# Design review: an antibody Fv against an IS110-like transposase domain

The target is a bacterial transposase IS110-like N-terminal domain-containing protein.

Target sequence: MTTYAGIDLHSNNIFLGIIDSENKRLFSQRLANKLNVIKEALRPFKQALSGIAVESTFNWYWLVDGLQDAGYKMHLANPSAIKQYEGIKHRDDRSDAFWLTQMLMLGILPEG

Starting Fv: VH: QITLKESGPTLVKPTQTLTLTCSFSGFSVSEKGVIVGWIRQPPGKALEWLALIASNDNKMHTTSLKTRLTISKDTSKNQVVLTMTNMDPVDTATYYCARHEMWTKTSYSAIGIWGQGTTVTVSS VL: ELVLTQPPSVSAAPGQKVTISCSGSSSDFEYLLVSWYQQLPGTAPKLLIYDNNKRPSGIPDRFSGSKSGTSATLGITGLQTGDEADYYCGTLDDDTFHWVFGGGTELTVL

Predicted structure:
Amino acid sequence: MTTYAGIDLHSNNIFLGIIDSENKRLFSQRLANKLNVIKEALRPFKQALSGIAVESTFNWYWLVDGLQDAGYKMHLANPSAIKQYEGIKHRDDRSDAFWLTQMLMLGILPEG
Amino acid sequence: QITLKESGPTLVKPTQTLTLTCSFSGFSVSEKGVIVGWIRQPPGKALEWLALIASNDNKMHTTSLKTRLTISKDTSKNQVVLTMTNMDPVDTATYYCARHEMWTKTSYSAIGIWGQGTTVTVSS
Amino acid sequence: ELVLTQPPSVSAAPGQKVTISCSGSSSDFEYLLVSWYQQLPGTAPKLLIYDNNKRPSGIPDRFSGSKSGTSATLGITGLQTGDEADYYCGTLDDDTFHWVFGGGTELTVL
């Protein structure tokens, strides 16, 4: 079954979420912000993985370039096009990762 | 002006398969970011969300009815089709198709534009 | 499974103010965006409020929305007999990415 990944990127770690085409959560874990750690976590999913969403934040190029070189299809979300909430902007890193992933799965992720 | 309109049978016998069609004007089901879904309302009861389909053909279905529902699109006719198998009298309802609004400055996570609905009665 | 609870009915006189509550069964509801729908007798639902407190074009400002914690509120001031309708809250559950509606509230203008 086709799968989709999303990464919530921070300066010292990331949160990786993976879902299938029916929105079942297949992976949900905080990882070190090191390319080799992230690639190893992705490896079991690589064959069925249709894409990986990442919200652009400070210093994201190493992750996107590194995963593209490893053969992953990368989607860079435009944070200025993401809707704003009245009140709390987001819940936590896990929720942010899966929100990106679900938007990618439905083809509604604002890229750019 | 964006509009949606449901069509299909008004009477279905138990065990039969229901097929409903949603036709649109003012947008294409193939446009990036378009999501169309179905909601039903039994007489005198609350709204129940059923399913959605995105322009990339990815789909979601309410868990309780997933095995009975199929949602698809026909891009050549600019239509979305809902099929529900093994109909039962409890499935008697008004069925709405609706555009799910996301990715706009004025709308996000809302069911923004609704069709007028079509009433389906399931009876012998 | 997220459940949204609304009072079954509310009433008030013409010209008065009424509020309709929508309570989420889970603390996760605190972080979700709420939309409100008006369903006039014999008609399809119509979007009234989105993103907790925003009005689409054409909705008068006497309709308002707010959200605090696990509760959302639709407010209607200057009640008119044309406001008699069923009102539903709804949200997109970000765990399932499924839509969930409240049970609806029947507004009577007396």
């Amino acid at each position: 079954m086709t799968t989709y990944a999303g990464i919530d990127l921070h300066s010292n770690n990331i949160f990786l979420g993976i879902i299938d085409s029916e929105n079942k959560r297949l992976f949900s874990q905080r990882l070190a912000n090191k390319l080799n750690v992230i690639k190893e976590a992705l490896r079991p999913f690589k064959q069925a993985l249709s894409g990986i969403a990442v919200e652009s934040t400070f210093n994201w190029y190493w992750l996107v370039d590194g995963l593209q070189d490893a053969g992953y299809k990368m989607h860079l979300a435009n944070p200025s096009a993401i809707k704003q909430y009245e009140g709390i902007k987001h819940r936590d890193d896990r929720s942010d990762a899966f929100w990106l992933t679900q938007m990618l799965m439905l083809g509604i992720l604002p890229e750019g | 002006q964006i509009t949606l309109k449901e069509s299909g049978p008004t009477l279905v016998k138990p065990t039969q398969t229901l097929t409903l069609t949603c036709s649109f004007s003012g947008f294409s089901v193939s446009e990036k970011g378009v999501i169309v879904g179905w909601i039903r309302q039994p007489p005198g009861k609350a709204l129940e969300w059923l399913a959605l389909i995105a322009s990339n053909d990815n789909k979601m279905h309410t868990t309780s009815l997933k095995t009975r529902l199929t949602i698809s699109k026909d891009t050549s006719k600019n239509q979305v089709v809902l099929t529900m198998t093994n109909m039962d009298p409890v499935d008697t309802a008004t069925y709405y198709c609706a555009r799910h609004e996301m990715w706009t400055k004025t709308s996000y996570s809302a069911i923004g534009i609704w069709g007028q609905g079509t009433t389906v009665t399931v009876s012998s | 499974e997220l459940v949204l609870t609304q009072p079954p009915s509310v009433s008030a006189a013409p010209g008065q103010k009424v509020t309709i509550s929508c309570s989420g069964s889970s603390s996760d509801f605190e972080y979700l965006l709420v939309s409100w729908y008006q369903q006039l007798p014999g008609t399809a639902p119509k979007l009234l409020i989105y993103d907790n407190n925003k009005r689409p074009s054409g909705i008068p400002d006497r309709f308002s929305g707010s959200k605090s914690g696990t509760s959302a509120t639709l407010g209607i001031t200057g009640l008119q007999t044309g406001d008699e309708a069923d009102y539903y809250c709804g949200t997109l559950d970000d765990d399932t990415f499924h839509w969930v509606f409240g049970g609806g509230t029947e507004l009577t203008v007396l």

All structures and binding effects described here are computed predictions, not measurements. Numbering is sequential along each chain. Antibody residues are marked heavy-chain or light-chain, and all others belong to the target.

## The site

In the starting model, the heavy chain covers a hydrophobic patch at the end of a target helix, made of Met103, Met105, Leu106 and the following loop's Ile108. It also reaches Tyr4, Glu22 and Asn23. Light-chain Phe97 lies against Trp99, Gln102 and Leu106, while light-chain aspartates pair with Arg25 and Arg91.

Each variant is made from, and compared with, the best design so far, called the reference.

## CDR-L2 and CDR-H3: Lys83 and Met103

Light-chain Asp51→Glu lengthens an acidic residue that only grazes Lys83. Predicted binding is unchanged, and the starting design remains the reference. The glutamate is just as marginal, so the extra reach apparently buys no useful charge pairing.

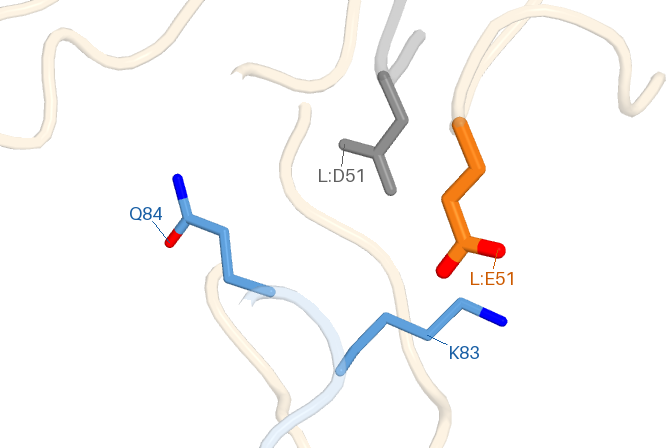
Light-chain Asp51→Glu near Lys83 and Gln84, with the old side chain gray, the new one orange and target residues blue. In every panel, a dashed line is a polar contact in that particular model; the text goes by what most predictions agree on, which may be fewer bonds.

Heavy-chain Trp103→Phe shrinks an aromatic residue resting on Met103 and Ile108. The edit is predicted to be neutral and is not kept. Phenylalanine holds Met103 and exchanges Ile108 for Trp99, plausibly an even trade of hydrophobic contact.

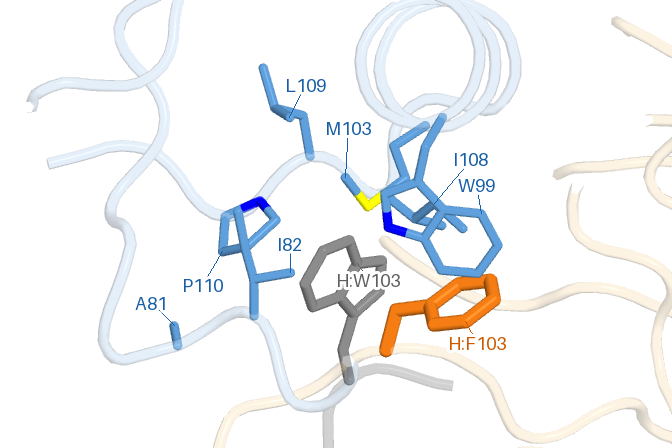
Heavy-chain Trp103→Phe among target residues including Trp99, Met103 and Ile108.

Heavy-chain Trp103→Tyr replaces the same indole, against Met103 and Ile108, with a phenol. Predicted binding is improved, and this variant becomes the reference. Tyrosine packs only against Met103, so the contacts do not explain the gain. The comparison with phenylalanine points to the hydroxyl, which may suit a partly exposed position.

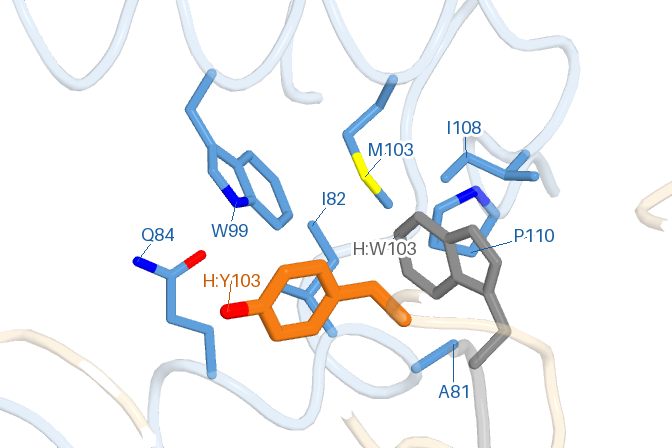
Heavy-chain Trp103→Tyr with Gln84, Trp99, Met103 and Ile108 nearby.

## CDR-H2: Met105 and Leu106

Heavy-chain Met60→Ile puts a branched side chain where methionine touches Asn23, Met105 and Leu106. This is predicted to be advantageous, and it joins heavy-chain Tyr103 in the reference. Isoleucine has the same partners. Being less flexible, it may fill the space at a smaller cost in lost motion.

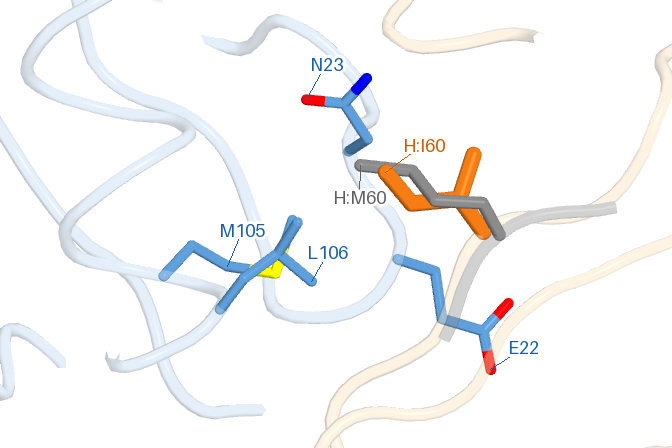
Heavy-chain Met60→Ile beside Glu22, Asn23, Met105 and Leu106.

Heavy-chain Ile60→His brings a polar ring to that contact with Asn23, Met105 and Leu106. Predicted binding is sharply reduced, so isoleucine stays. The Fv shifts, leaving histidine against Glu22 and Met105, and heavy-chain Asn58 loses Tyr4. New hydrogen bonds to the backbone of Ser21 and Leu106 do not compensate. A flat, polar ring probably fits poorly in this largely aliphatic spot.

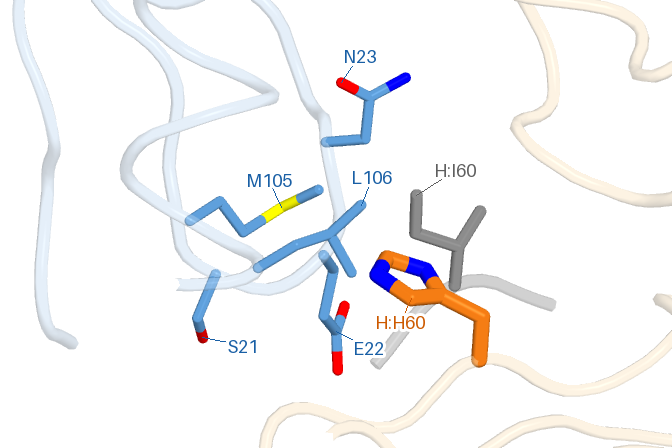
Heavy-chain Ile60→His with Ser21, Glu22, Asn23, Met105 and Leu106.

Heavy-chain Asn58→His alters a residue that hydrogen-bonds to Tyr4 and the Met105 backbone while nestling against Tyr4, Ser21 and Met105. The edit is predicted to be strongly deleterious and is dropped. In a shifted pose, histidine bonds to the Ser21 backbone and touches Ser21, Met105 and Leu106. The ring seems unable to bridge Tyr4 and Met105 as the compact amide does.

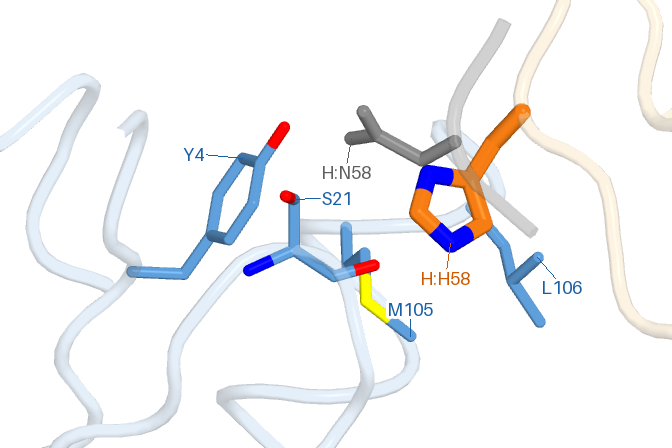
Heavy-chain Asn58→His amid Tyr4, Ser21, Met105 and Leu106.

## CDR-L3 and CDR-L1: the arginines and Gln84

Light-chain Asp95→Pro replaces a residue with salt bridges to Arg25 and Arg94 and a backbone hydrogen bond to Arg25. Predicted binding is reduced, and the reference stands. Proline loses these interactions, although its backbone bonds to Gln102 and heavy-chain Lys105 now touches Ala81. From this variant alone, the effect of the lost charge cannot be separated from that of proline's constrained backbone.

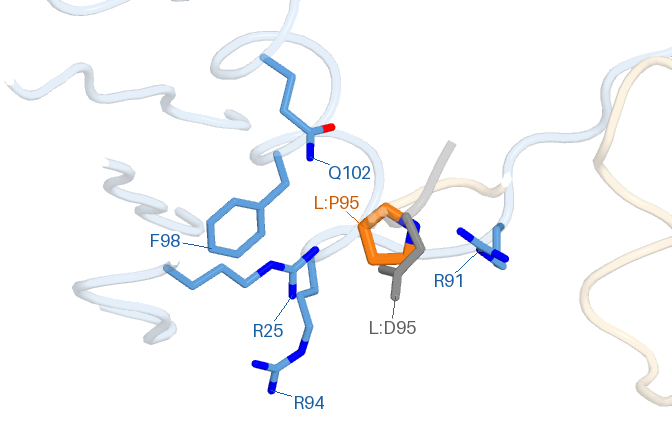
Light-chain Asp95→Pro near Arg25, Arg91, Arg94 and Gln102.

Light-chain Asp28→Tyr exchanges an acid that lies against Arg91, and forms a salt bridge with it, for an aromatic residue. The change is predicted to be tolerated but is not carried forward. Tyrosine still leans on Arg91, and light-chain Asp95 moves a salt bridge from Arg25 to Arg91, which may offset the missing charge.

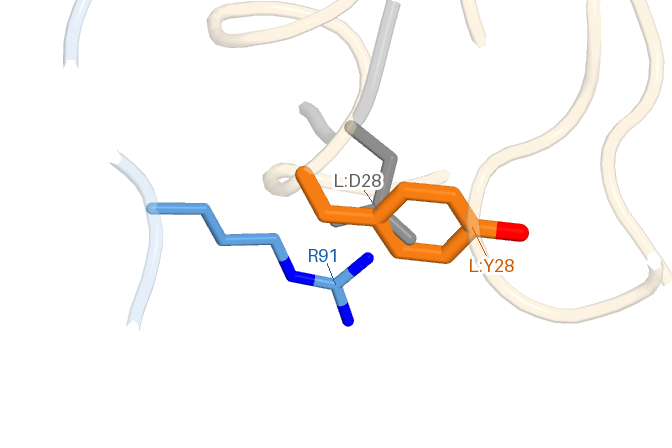
Light-chain Asp28→Tyr next to Arg91.

Light-chain Leu33→Trp enlarges a side chain in contact with Gln84. With predicted binding unchanged, leucine is retained. Tryptophan only brushes Gln84, suggesting that this edge has room for bulk but no pocket to reward it.

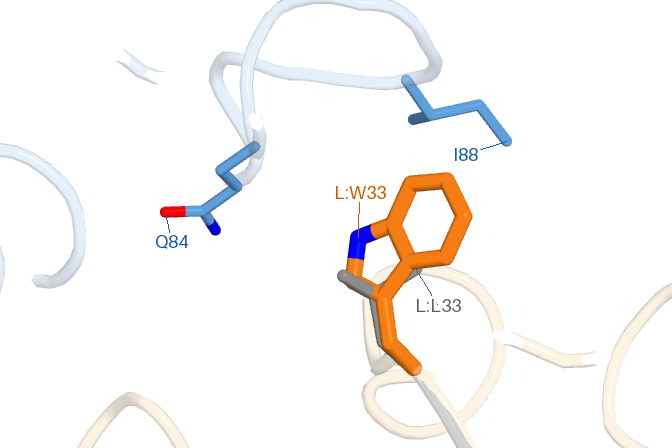
Light-chain Leu33→Trp beside Gln84 and Ile88.

## CDR-H2: the helix end and the Ser21 loop

Heavy-chain Asn56→Trp substitutes a large ring for an amide that hydrogen-bonds to the Met105 backbone. It is predicted to be severely damaging and is set aside. Tryptophan lies on Gly107 without that bond, and light-chain Phe97 loses Trp99. Gains elsewhere, including a salt bridge from heavy-chain Lys32 to Glu111, fall short. Helix ends often expose backbone carbonyls, and a small donor probably serves this one better.

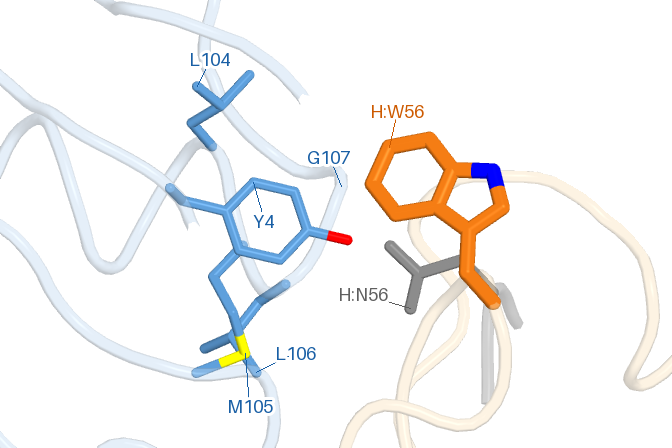
Heavy-chain Asn56→Trp with Tyr4 and the stretch from Leu104 to Gly107.

Heavy-chain Lys59→Asn shortens a residue that rests against Glu22 and shares a backbone-to-backbone hydrogen bond with Ser21. The predicted effect is deleterious, so lysine stays. Asparagine scarcely reaches either partner, and heavy-chain Asn58 no longer packs against Tyr4. The long, positive lysine may help hold this segment beside the acidic Glu22.

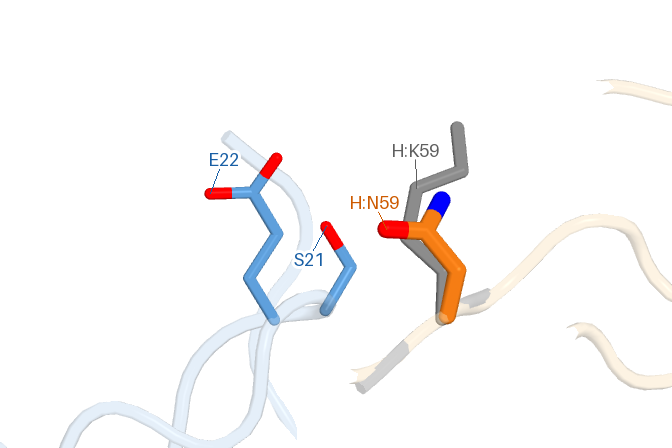
Heavy-chain Lys59→Asn alongside Ser21 and Glu22.

Heavy-chain Ala54→Arg places a long, charged side chain where a methyl group meets Leu106. Predicted binding is greatly reduced, and the edit is discarded. The complex cannot be modelled reliably, so there are no new contacts to interpret. Crowding or burial of charge against Leu106 is a plausible cause.

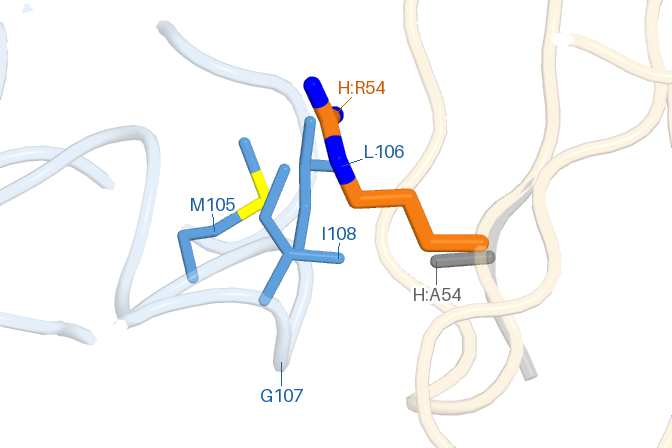
Heavy-chain Ala54→Arg overlaid on the reference pose, with Met105, Leu106, Gly107 and Ile108.

## CDR-L3 and CDR-H2: Arg25, Leu106 and Tyr4

Light-chain Asp95→Glu extends the acid that pairs with Arg25 and Arg94. This variant is predicted to be neutral and does not replace the reference. Glutamate preserves the salt bridges and the backbone bond to Arg25, and adds a hydrogen bond to Ser95. That addition may be worth little where water competes for it.

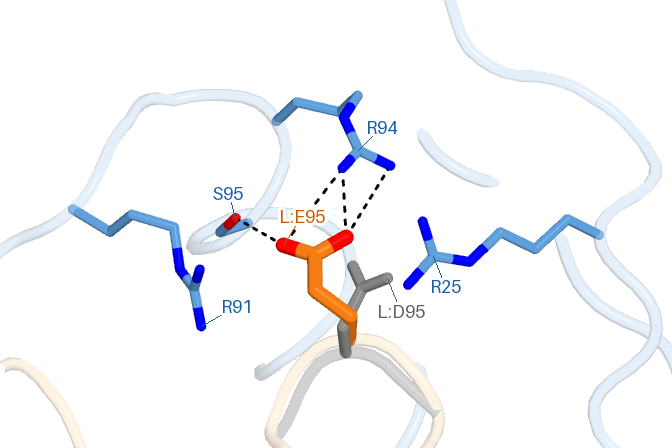
Light-chain Asp95→Glu with the target's Arg25, Arg91, Arg94 and Ser95.

Heavy-chain Leu52→Val trims a side chain that touches Leu106. Predicted binding is essentially unchanged, and the reference keeps leucine. Valine makes no persistent contact with the target, so this part of the packing around Leu106 appears dispensable.

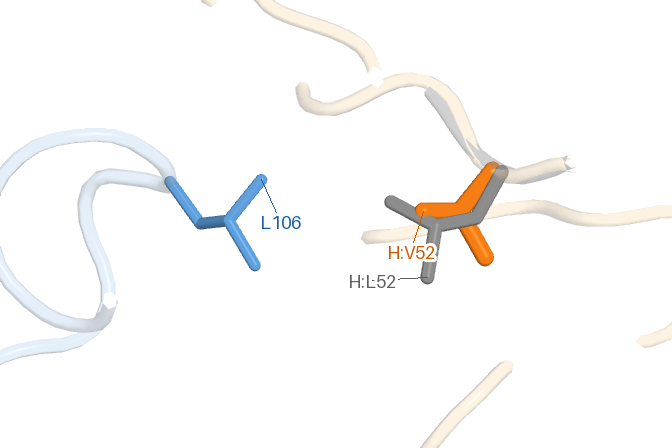
Heavy-chain Leu52→Val near Leu106.

Light-chain Asp95→Ile puts a hydrophobic residue in place of the acidic partner of Arg25 and Arg94. The edit is predicted to be tolerated, though it is not adopted. The salt bridges vanish, but the backbone bonds to Arg25 and Gln102. Proline's penalty therefore probably reflects backbone geometry or the lost bond to Arg25 more than charge. Some heavy-chain contacts also lapse, including the bond from heavy-chain Lys59 to Ser21, which suggests that this bond is not essential by itself.

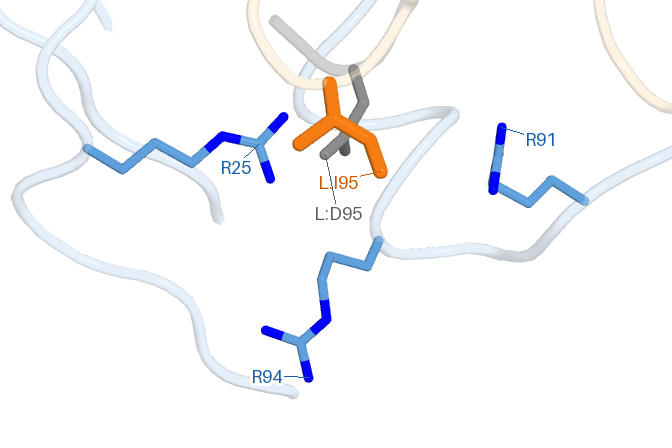
Light-chain Asp95→Ile among Arg25, Arg91 and Arg94.

Heavy-chain Ala54→Asp adds a carboxylate to the methyl group facing Leu106. It is predicted to be highly damaging, and alanine remains. Again, no dependable model of the complex emerges. Since either charge fares badly, the position probably needs a small, nonpolar residue, although these variants do not separate size from polarity.

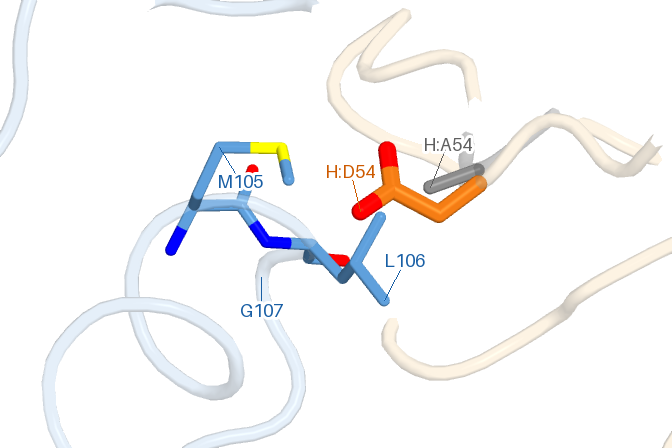
Heavy-chain Ala54→Asp overlaid on the reference pose, with Met105, Leu106 and Gly107.

Heavy-chain Asn58→Thr swaps the amide linking Tyr4 and the Met105 backbone for a shorter, branched alcohol. Predicted binding is much reduced, leaving the reference in place. Threonine keeps the Met105 bond and touches Met105 and Leu106, but it misses Tyr4. The pose moves, and heavy-chain Lys59 loses Ser21 and Glu22. As with histidine, the likely problem is failure to engage Tyr4 and Met105 together.

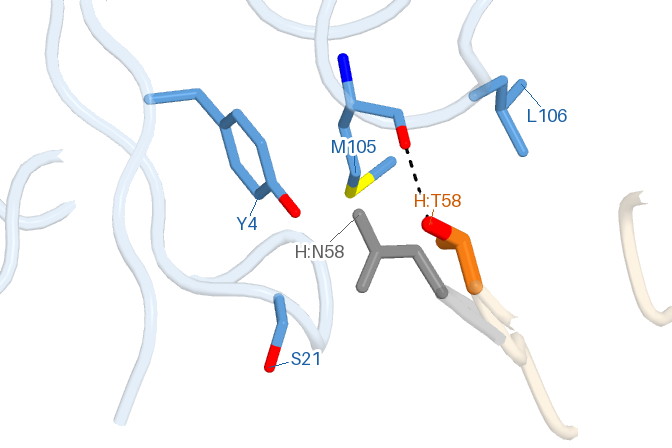
Heavy-chain Asn58→Thr with Tyr4, Ser21, Met105 and Leu106.

## The whole interface

The best design overall carries heavy-chain Met60→Ile + Trp103→Tyr, with the light chain unaltered. Its predicted binding is greatly improved over the start, and its interface is modelled with confidence.

Final Fv: VH: QITLKESGPTLVKPTQTLTLTCSFSGFSVSEKGVIVGWIRQPPGKALEWLALIASNDNKIHTTSLKTRLTISKDTSKNQVVLTMTNMDPVDTATYYCARHEMYTKTSYSAIGIWGQGTTVTVSS VL: ELVLTQPPSVSAAPGQKVTISCSGSSSDFEYLLVSWYQQLPGTAPKLLIYDNNKRPSGIPDRFSGSKSGTSATLGITGLQTGDEADYYCGTLDDDTFHWVFGGGTELTVL

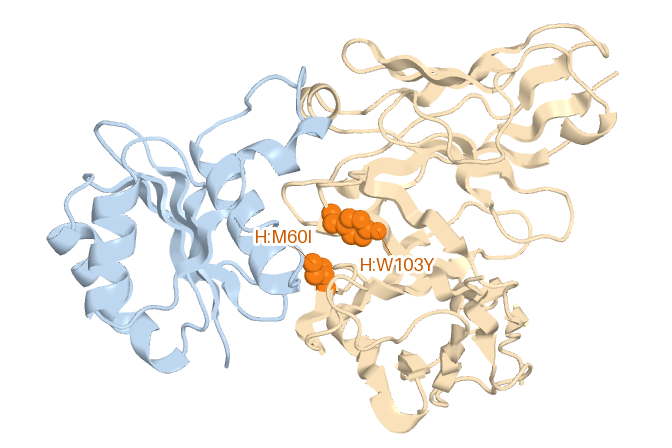
The final complex, with the target pale blue, the Fv pale orange and the side chains from heavy-chain Met60→Ile + Trp103→Tyr as orange spheres.

## What the target wants from a binder

The predictions favor a close fit of CDR-H2 around Met105 and Leu106. Heavy-chain position 54 does best with the small alanine, and heavy-chain position 60 with an aliphatic side chain, isoleucine ahead of methionine. Heavy-chain Asn56 and Asn58 supply compact amides for the Met105 backbone, the latter also reaching Tyr4, while heavy-chain Lys59 lies against Glu22. Over Met103, tyrosine is the preferred aromatic of those tried at heavy-chain position 103. Heavy-chain Ile35 and light-chain Phe97 complete the modelled hydrophobic contact, but no variant tests them.

The light-chain positions tested are more forgiving. Acids complement the target's arginines, yet either light-chain Asp28 or light-chain Asp95 can lose its charge without a predicted cost. The predictions argue against charged residues at heavy-chain position 54, a bulky ring at 56, histidine or threonine at 58, asparagine at 59 and histidine at 60, and against proline at light-chain position 95.